Mutating a nanobody against a DUF488 domain-containing protein

The target was a DUF488 domain-containing protein from the Terrabacteria group, possibly a single domain of the full protein. The site was a surface formed mainly by helices and loops.

Target sequence: MAHIQLKRVYTAAQREDGVRVLVDRLWPRGVVKGDGRVSCWLKEVAPTHELRRTFHRDHDFAAFARNYRTELSEREEAKEALRQLCALAKTVERVTLVFASKDEQHNNAVVLRNVLFKTCHL

Starting nanobody: QVQLVESGGSLVQPGGSLRLSCAASGRTDDINIAGWFRQAPGKEREFVAAIIIGGGKTNYADSAKGRFTLSRDNTKNTVYLQMNSLKPDDTAVYYCAAVIIKTDNPYNPMKFYWGQGTQVTVSS

Folding the sequences together gives this model.
């Protein structure tokens, strides 16, 4: 679905990216604020530090995805951030979720996109 | 602070037309996106149309395409929704919305401002 894209944050911004939303809890090293690669940092939609550390230790993506979905449905800050992201996605042609992970298939942005599709009716 | 005031909601017959207005006041130069949402009784608020300020790009919900037109006053403080070929299913409270994106605030990077709404009723 082209409406929500996923890209590593390090890729050069393209006009067709629309609003590039950083969905990591930590600002990526080597990315200068204001250089256009991040339009909006939605830190509170990101997995908690504890969840990220657990995943880095055990590499269990299925458990990570389940726990991250639970955070998105139960933590007040994450719920509000998800509502904001959903509202933004409905008002622009494209949102690009940007992330730092080298693993483009097993990361928080992949999980978040699926949650958006299920809950926002984009 | 941004304040939004809608006007133009009315009772109209099916097939009729209405023009809704949204006047913005306050920190209006900071607005990045402006548009319209609607909410019918018992339903969730849904997107109707929006424009990205500066670029002029307009996005419409499928239910609005071809019938509704969003436009802006040259003063940049008022947006309009021209609604044509109205159907009973268009009956809802219509809300003006404005979005300010703050790239330097990771804890509250988007602020949404809403008007109080204006009622549109399409009925014979």
């Amino acid at each position: 679905m082209a409406h929500i894209q996923l890209k590593r944050v390090y890729t050069a911004a393209q006009r067709e990216d629309g609003v590039r939303v950083l969905v990591d809890r930590l600002w990526p090293r080597g990315v200068v604020k204001g250089d256009g690669r991040v339009s909006c940092w939605l830190k509170e939609v990101a997995p908690t530090h504890e969840l990220r550390r657990t995943f880095h230790r055990d590499h269990d993506f299925a458990a990570f995805a389940r726990n991250y979905r639970t955070e998105l449905s139960e933590r007040e800050e994450a719920k509000e951030a998800l509502r904001q992201l959903c509202a933004l996605a409905k008002t622009v042609e494209r949102v690009t979720l940007v992330f730092a992970s080298k693993d483009e298939q097993h990361n928080n942005a992949v999980v978040l996109r699926n949650v958006l599709f299920k809950t926002c009716h984009l | 602070q941004v304040q939004l005031v809608e006007s133009g909601g009315s009772l109209v017959q099916p097939g009729g037309s209405l023009r809704l207005s949204c006047a913005a006041s306050g920190r209006t130069d900071d607005i990045n996106i402006a548009g319209w949402f609607r909410q019918a009784p018992g339903k969730e608020r849904e997107f109707v149309a929006a424009i990205i300020i500066g670029g002029g790009k307009t996005n419409y919900a499928d239910s609005a395409k071809g019938r509704f037109t969003l436009s802006r006053d040259n003063t940049k403080n008022t947006v309009y929704l021209q609604m044509n070929s109205l159907k009973p299913d268009d009956t809802a409270v219509y809300y003006c919305a404005a979005v300010i994106i703050k790239t330097d605030n990771p804890y509250n990077p988007m602020k949404f401002y809403w008007g109080q709404g204006t009622q549109v009723t399409v009925s014979s």

Numbering runs sequentially along each chain, not by an antibody scheme. On the target, the site included helical K43, E44 and part of the stretch from Q84 to T91, along with loop residues such as W27, K33, V38 to L42, V92 and E93. The starting nanobody met it with CDR3 and framework residues F37 and F47. Every structure and outcome here was computed, and no binding was measured. Each step mutated the parent, meaning the best design up to that point. Mutations are always in the nanobody, and target residues are marked as such.

The first step, F112H in CDR3, was predicted to be damaging. The phenylalanine had rested against target Q84, A87 and L88, and with histidine the complex could not be modelled reliably. A smaller, more polar ring probably suited this largely nonpolar helix face less well. The starting design remained the parent.

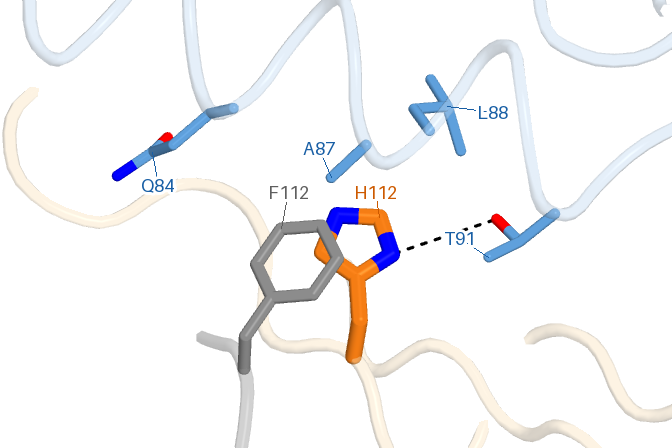
F112H beside target Q84, A87, L88 and T91, with the old side chain gray, the new one orange and target residues blue. In every panel, a dashed line is a polar contact in that particular model; the description keeps to bonds found in a majority of the models.

P109G, also in CDR3, was predicted to bind more tightly. Proline had lain against target C40 and L42, whereas glycine only grazed C40 and W41. The pose shifted: nanobody Y107 left target K43 and E44 for W41, while nanobody I101 reached target V19 and nanobody P106 reached target K33. Removing the rigid ring may have let the loop settle differently. This variant became the parent.

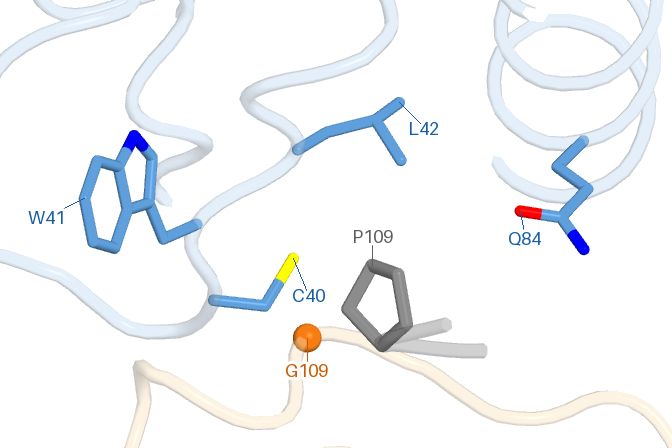
P109G with target C40, W41, L42 and Q84.

I33Q in CDR1, together with Y107F, G109V and F112P in CDR3, was computed to be strongly unfavorable. No dependable pose emerged. In the parent, I33 had touched target V92, Y107 had touched target K33 and W41, and F112 had covered target A87 and L88. Lost nonpolar contact or a stiffer CDR3 could have been responsible, but the mutations could not be separated, and all were dropped.

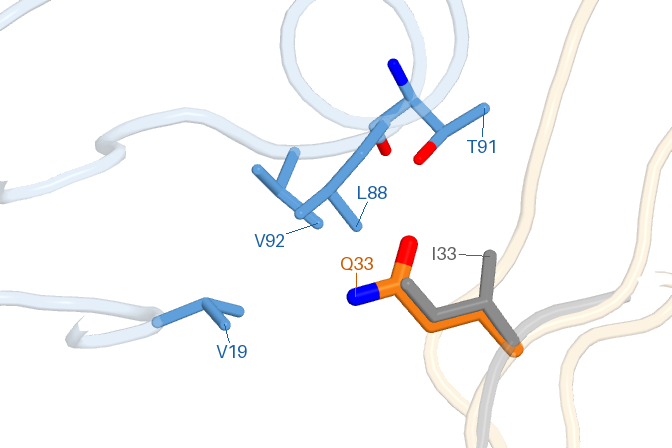
I33Q near target V19, L88, T91 and V92, with the variant laid onto the earlier design's pose.

The CDR3 pair T103I and F112L was inferior by the score and was not kept. Isoleucine settled against target S39, which threonine had only skimmed, but leucine held no consistent contact where phenylalanine had covered target A87 and L88. Leucine may have lacked the ring's reach, although the step did not isolate it.

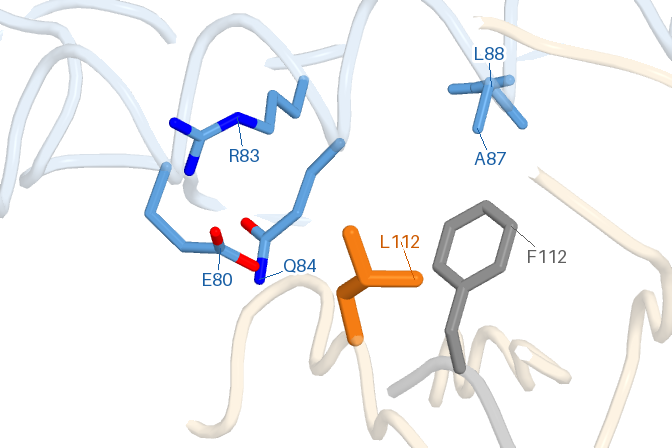
F112L with target E80, R83, Q84, A87 and L88.

N59S in CDR2 was predicted to bind much more weakly. Asparagine had hydrogen-bonded to the backbone of target T91, while serine merely brushed K90 and T91. A new contact between nanobody M110 and target C40 did not compensate. Serine was probably too short to reach the backbone at the helix end, and N59 stayed.

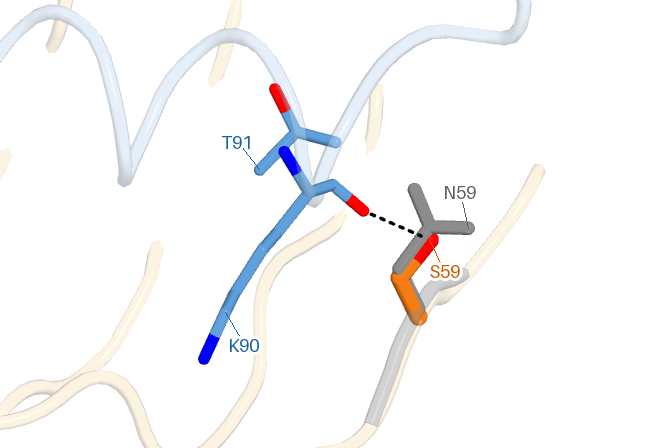
N59S with target K90 and T91, the old binder laid onto the new pose.

Combining I52W in CDR2 with F112A was predicted to be severely damaging. Tryptophan added target L88 to the V92 contact that isoleucine had made, while alanine touched target Q84 instead of A87 and L88. The nanobody moved, pulling its F37 and F47 off target T91 and breaking the salt bridge from its K57 to target E93. Adding bulk in one place and removing it in another seemed to unseat the interface. The parent was unchanged.

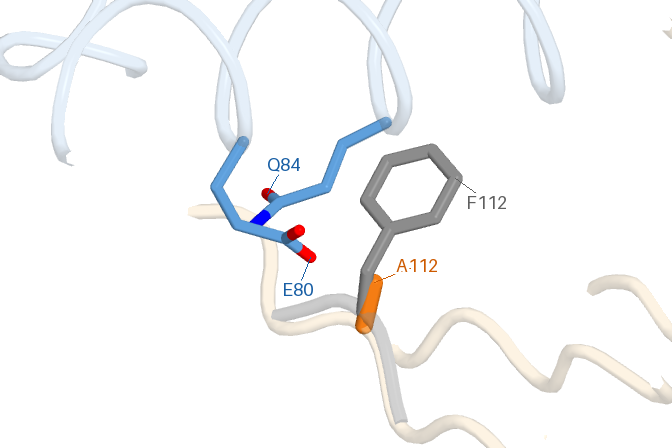
F112A with target E80 and Q84, the old binder laid onto the new pose.

I52E was far superior by the score. Like isoleucine, glutamate lay against target V92, but it also hydrogen-bonded to the backbone of target E93. Its methylene groups could supply the nonpolar contact while its carboxylate accepted a bond from a backbone amide, which likely explained the gain despite the acidic neighbor. I52E was carried forward.

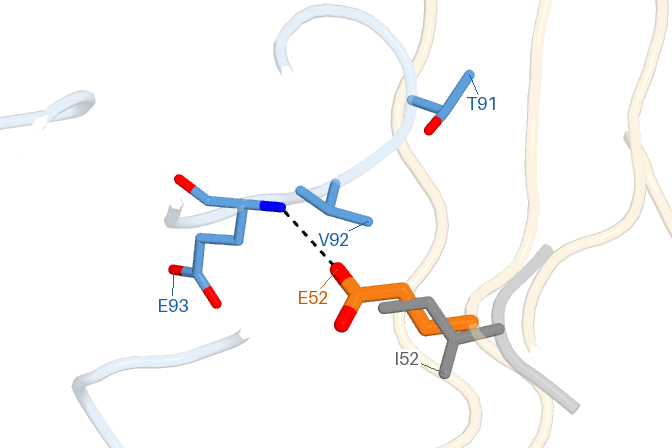
I52E with target T91, V92 and E93.

The next step joined N59V to the CDR3 mutations N105G, P106A and F112Y, and was computed to be highly unfavorable. Valine touched target T91, V92 and E93 but could not make asparagine's hydrogen bond. Alanine lost proline's contacts with target W27, K33, V38 and C40 and its backbone bond to W41, and position 105 stayed unengaged. Tyrosine did bond to the backbone of target Q84 and L88, but nanobody E52 lost its hold on target V92 and E93. With losses so widespread, no one mutation could be blamed, and none was retained.

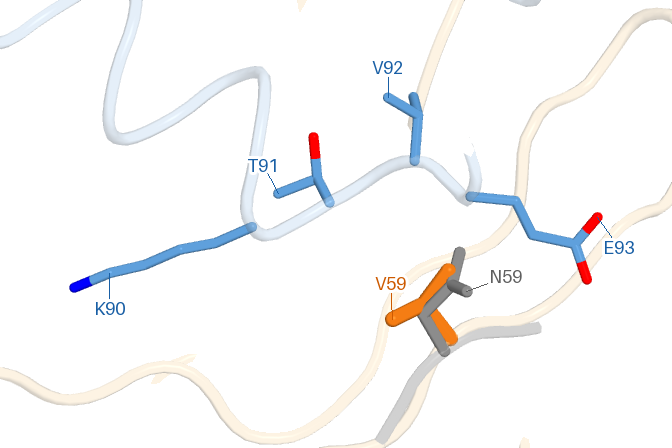
N59V with target K90, T91, V92 and E93.

I33F with E52D was predicted to bind more weakly. Phenylalanine extended the contact at position 33 from target V92 to T91, but aspartate kept neither of glutamate's interactions with target V92 and E93. Nanobody F37 also left target T91, and nanobody N59 lost its hydrogen bond there. Aspartate may have been a methylene too short, or the new ring may have crowded its neighbors. Both were discarded.

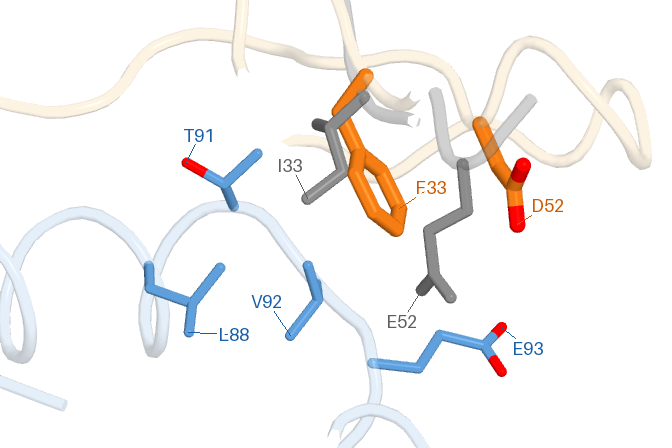
I33F and E52D with target L88, T91, V92 and E93.

Y107F alone was predicted to be tolerated, with essentially no change. The ring stayed against target K33 and W41 and added W27, while nanobody E52 came close to the like charge of target E93. The tyrosine hydroxyl appeared dispensable in this pose. Without a gain, the parent stood.

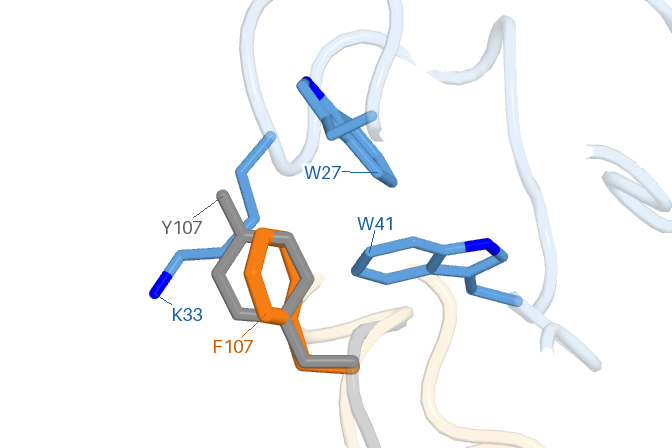
Y107F with target W27, K33 and W41.

Two arginines, N59R and F112R, gave a design that was inferior by the score. R59 still touched target T91 and V92 and hydrogen-bonded to target H3 and the K90 backbone, in place of the bond to T91. R112 made only glancing contact with target A87 and L88, a poor setting for a charged group. The new polar bonds apparently did not offset what was given up, and the pair was dropped.

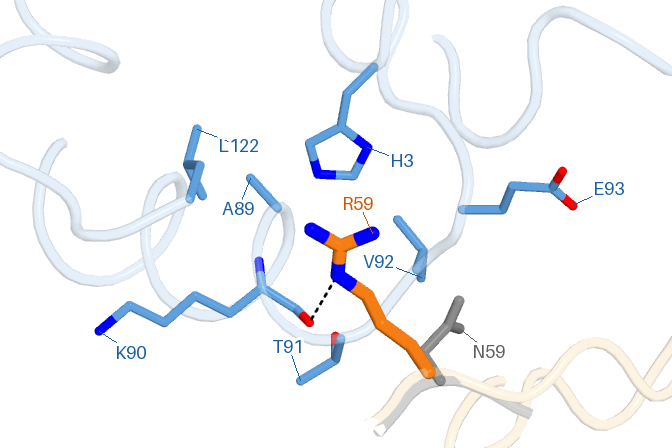
N59R with target H3, A89, K90, T91, V92, E93 and L122.

N32D in CDR1 with M110I in CDR3 was computed to be about neutral. Neither residue at position 32 engaged the target consistently. Methionine had lain against target Q84 and L88, while isoleucine touched C40 and L88 and bonded to Q84 through its own backbone. One nonpolar side chain seemed able to stand in for the other, and the parent was kept.

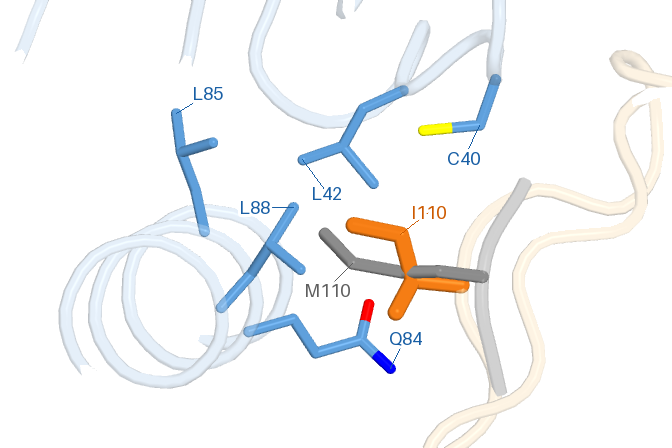
M110I with target C40, L42, Q84, L85 and L88.

A50N, K57Y and N59Q in CDR2, made along with F112L, were predicted to be very damaging. The variant had no trustworthy placement, so its contacts could not be read. The parent's A50 had sat against target T91, its K57 had formed a salt bridge with target E93, and its N59 had bonded to the target T91 backbone. Altering all of these and F112 plausibly disturbed too much around one helix, and nothing was carried forward.

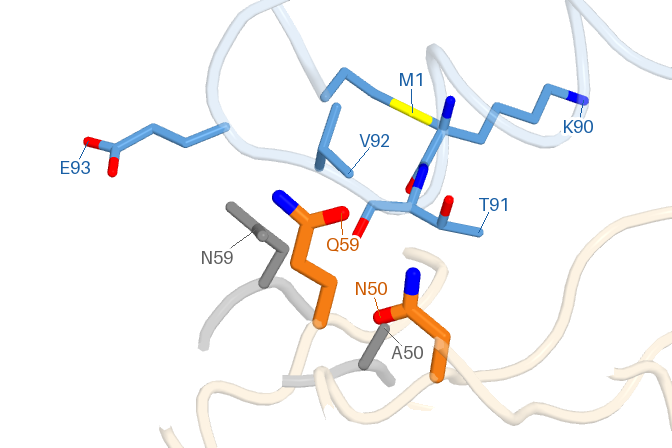
N59Q and A50N with target M1, K90, T91, V92 and E93.

K102S in CDR3, paired with M110I, was computed to be favorable. Lysine had hardly reached target S39, whereas the serine residue formed a backbone-to-backbone hydrogen bond with target W41. Isoleucine added target L42 to the Q84 and L88 contacts and made a backbone bond to Q84. Nanobody T103 took over target W27 and K33 from nanobody P106 and also met target V38. Since M110I had been neutral beside N32D, a smaller residue at 102 may have enabled this rearrangement, but K102S was never tested alone. Both entered the parent.

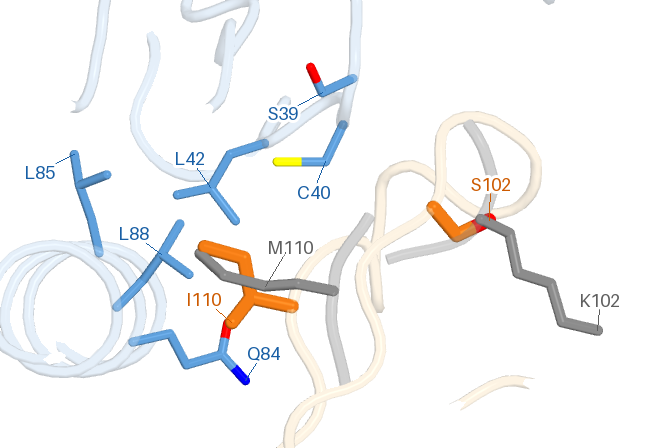
M110I and K102S with target S39, C40, L42, Q84, L85 and L88.

The CDR3 set V99I, N105P, Y107K and N108K was predicted to be advantageous. Isoleucine lay against target L88 and T91, where valine had only grazed L88, and proline rested on target W41, which asparagine had scarcely met. Nanobody I101 also gained target L88. Y107, which in this parent touched target K43 and E44 and hydrogen-bonded to K43, gave that up, and both lysines only skirted E44. Fuller nonpolar contact was a plausible cause, though credit could not be divided. All four were kept.

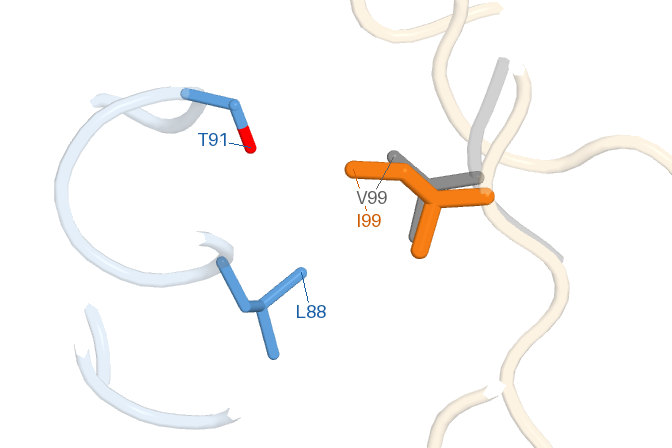
V99I with target L88 and T91.

With N59G, P105I, G109R and F112L, the design was predicted to bind far more weakly. Glycine lost the bond to target T91, isoleucine left target W41, and leucine moved from target A87 toward E80. Arginine, where glycine had made only faint contacts, formed a salt bridge with target E44 but sat close to the positive K43. The pose changed, taking nanobody F37 and F47 off target T91 and nanobody I33 off target V92. The salt bridge seemed a poor trade for those contacts, and the parent stayed.

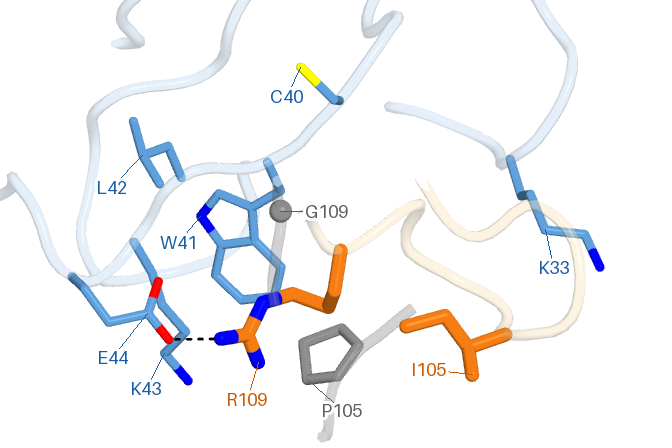
G109R and P105I with target K33, C40, W41, L42, K43 and E44.

D30I in CDR1 with K57T was roughly level with the parent by the score. Position 30 remained clear of the target. Threonine nearly lost the contact that lysine had made with target E93, and nanobody I99 slipped off target L88. K57 no longer formed a salt bridge in this parent, which may explain why replacing it cost so little. Neither mutation was adopted.

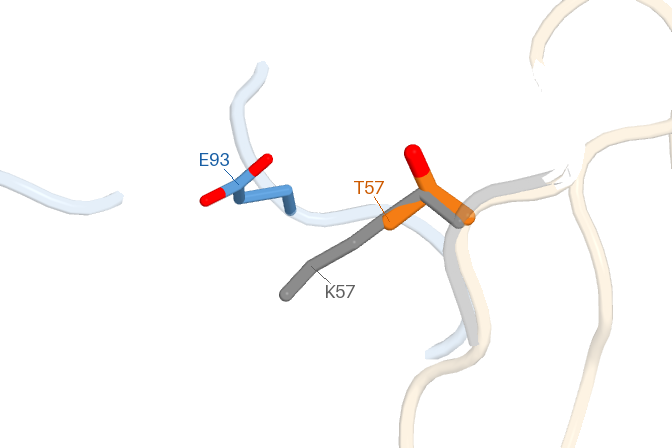
K57T with target E93.

P105D was computed to be unfavorable. Proline had lain against target W41, and aspartate found no lasting partner. Nanobody S102 lost its backbone bond to target W41, nanobody T103 left target W27, and nanobody I101 exchanged target L88 for V19. Proline probably helped hold this stretch of CDR3 in shape as well as providing a nonpolar surface, and it was retained.

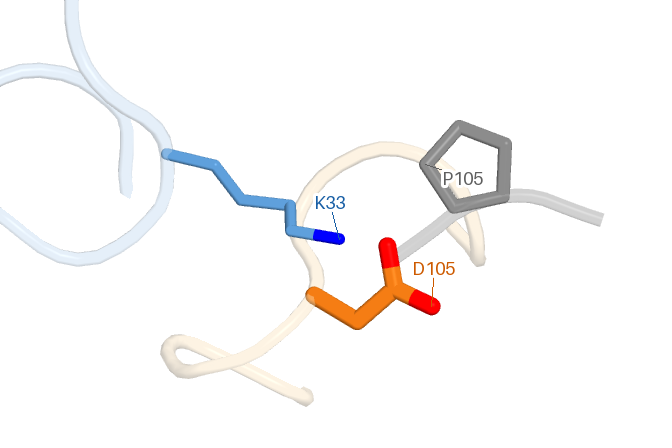
P105D with target K33, the old binder laid onto the new pose.

The best design overall carried I52E, V99I, K102S, N105P, Y107K, N108K, P109G and M110I. It was far superior to the start by the score, and its interface was predicted with confidence.

Final nanobody: QVQLVESGGSLVQPGGSLRLSCAASGRTDDINIAGWFRQAPGKEREFVAAIEIGGGKTNYADSAKGRFTLSRDNTKNTVYLQMNSLKPDDTAVYYCAAIIISTDPPKKGIKFYWGQGTQVTVSS

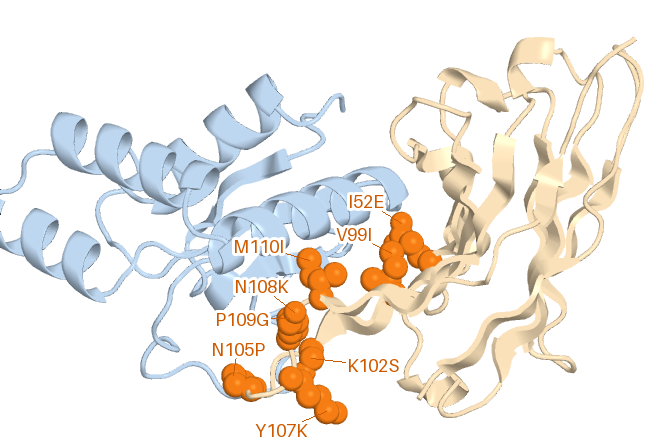
The whole final complex, with the target pale blue, the binder pale orange and side chains that differ from the start as orange spheres.

The predictions favored nonpolar cover over the target helix from Q84 to T91, supplied by nanobody F37, F47, A50, I99, I101, I110 and F112, with I33 on the adjoining target V92. Every design that replaced F112 fared worse, although only histidine was tried alone. At the helix end, they favored polar side chains of the proper length to reach the target backbone: asparagine at 59 for target T91 and glutamate at 52 for target E93.

Along the target loops, the favored CDR3 had S102 pairing with the target W41 backbone, T103 against target W27, V38 and C40, D104 in a salt bridge with target K33, and P105 on target W41, with glycine at 109. Nanobody positions 30, 32 and 107, and 57 in the final pose, looked more permissive. The predictions argued against shortening the side chains at 52 or 59, losing the phenylalanine at 112, placing aspartate at 105, and seeking new contacts at the cost of pulling the framework phenylalanines off target T91.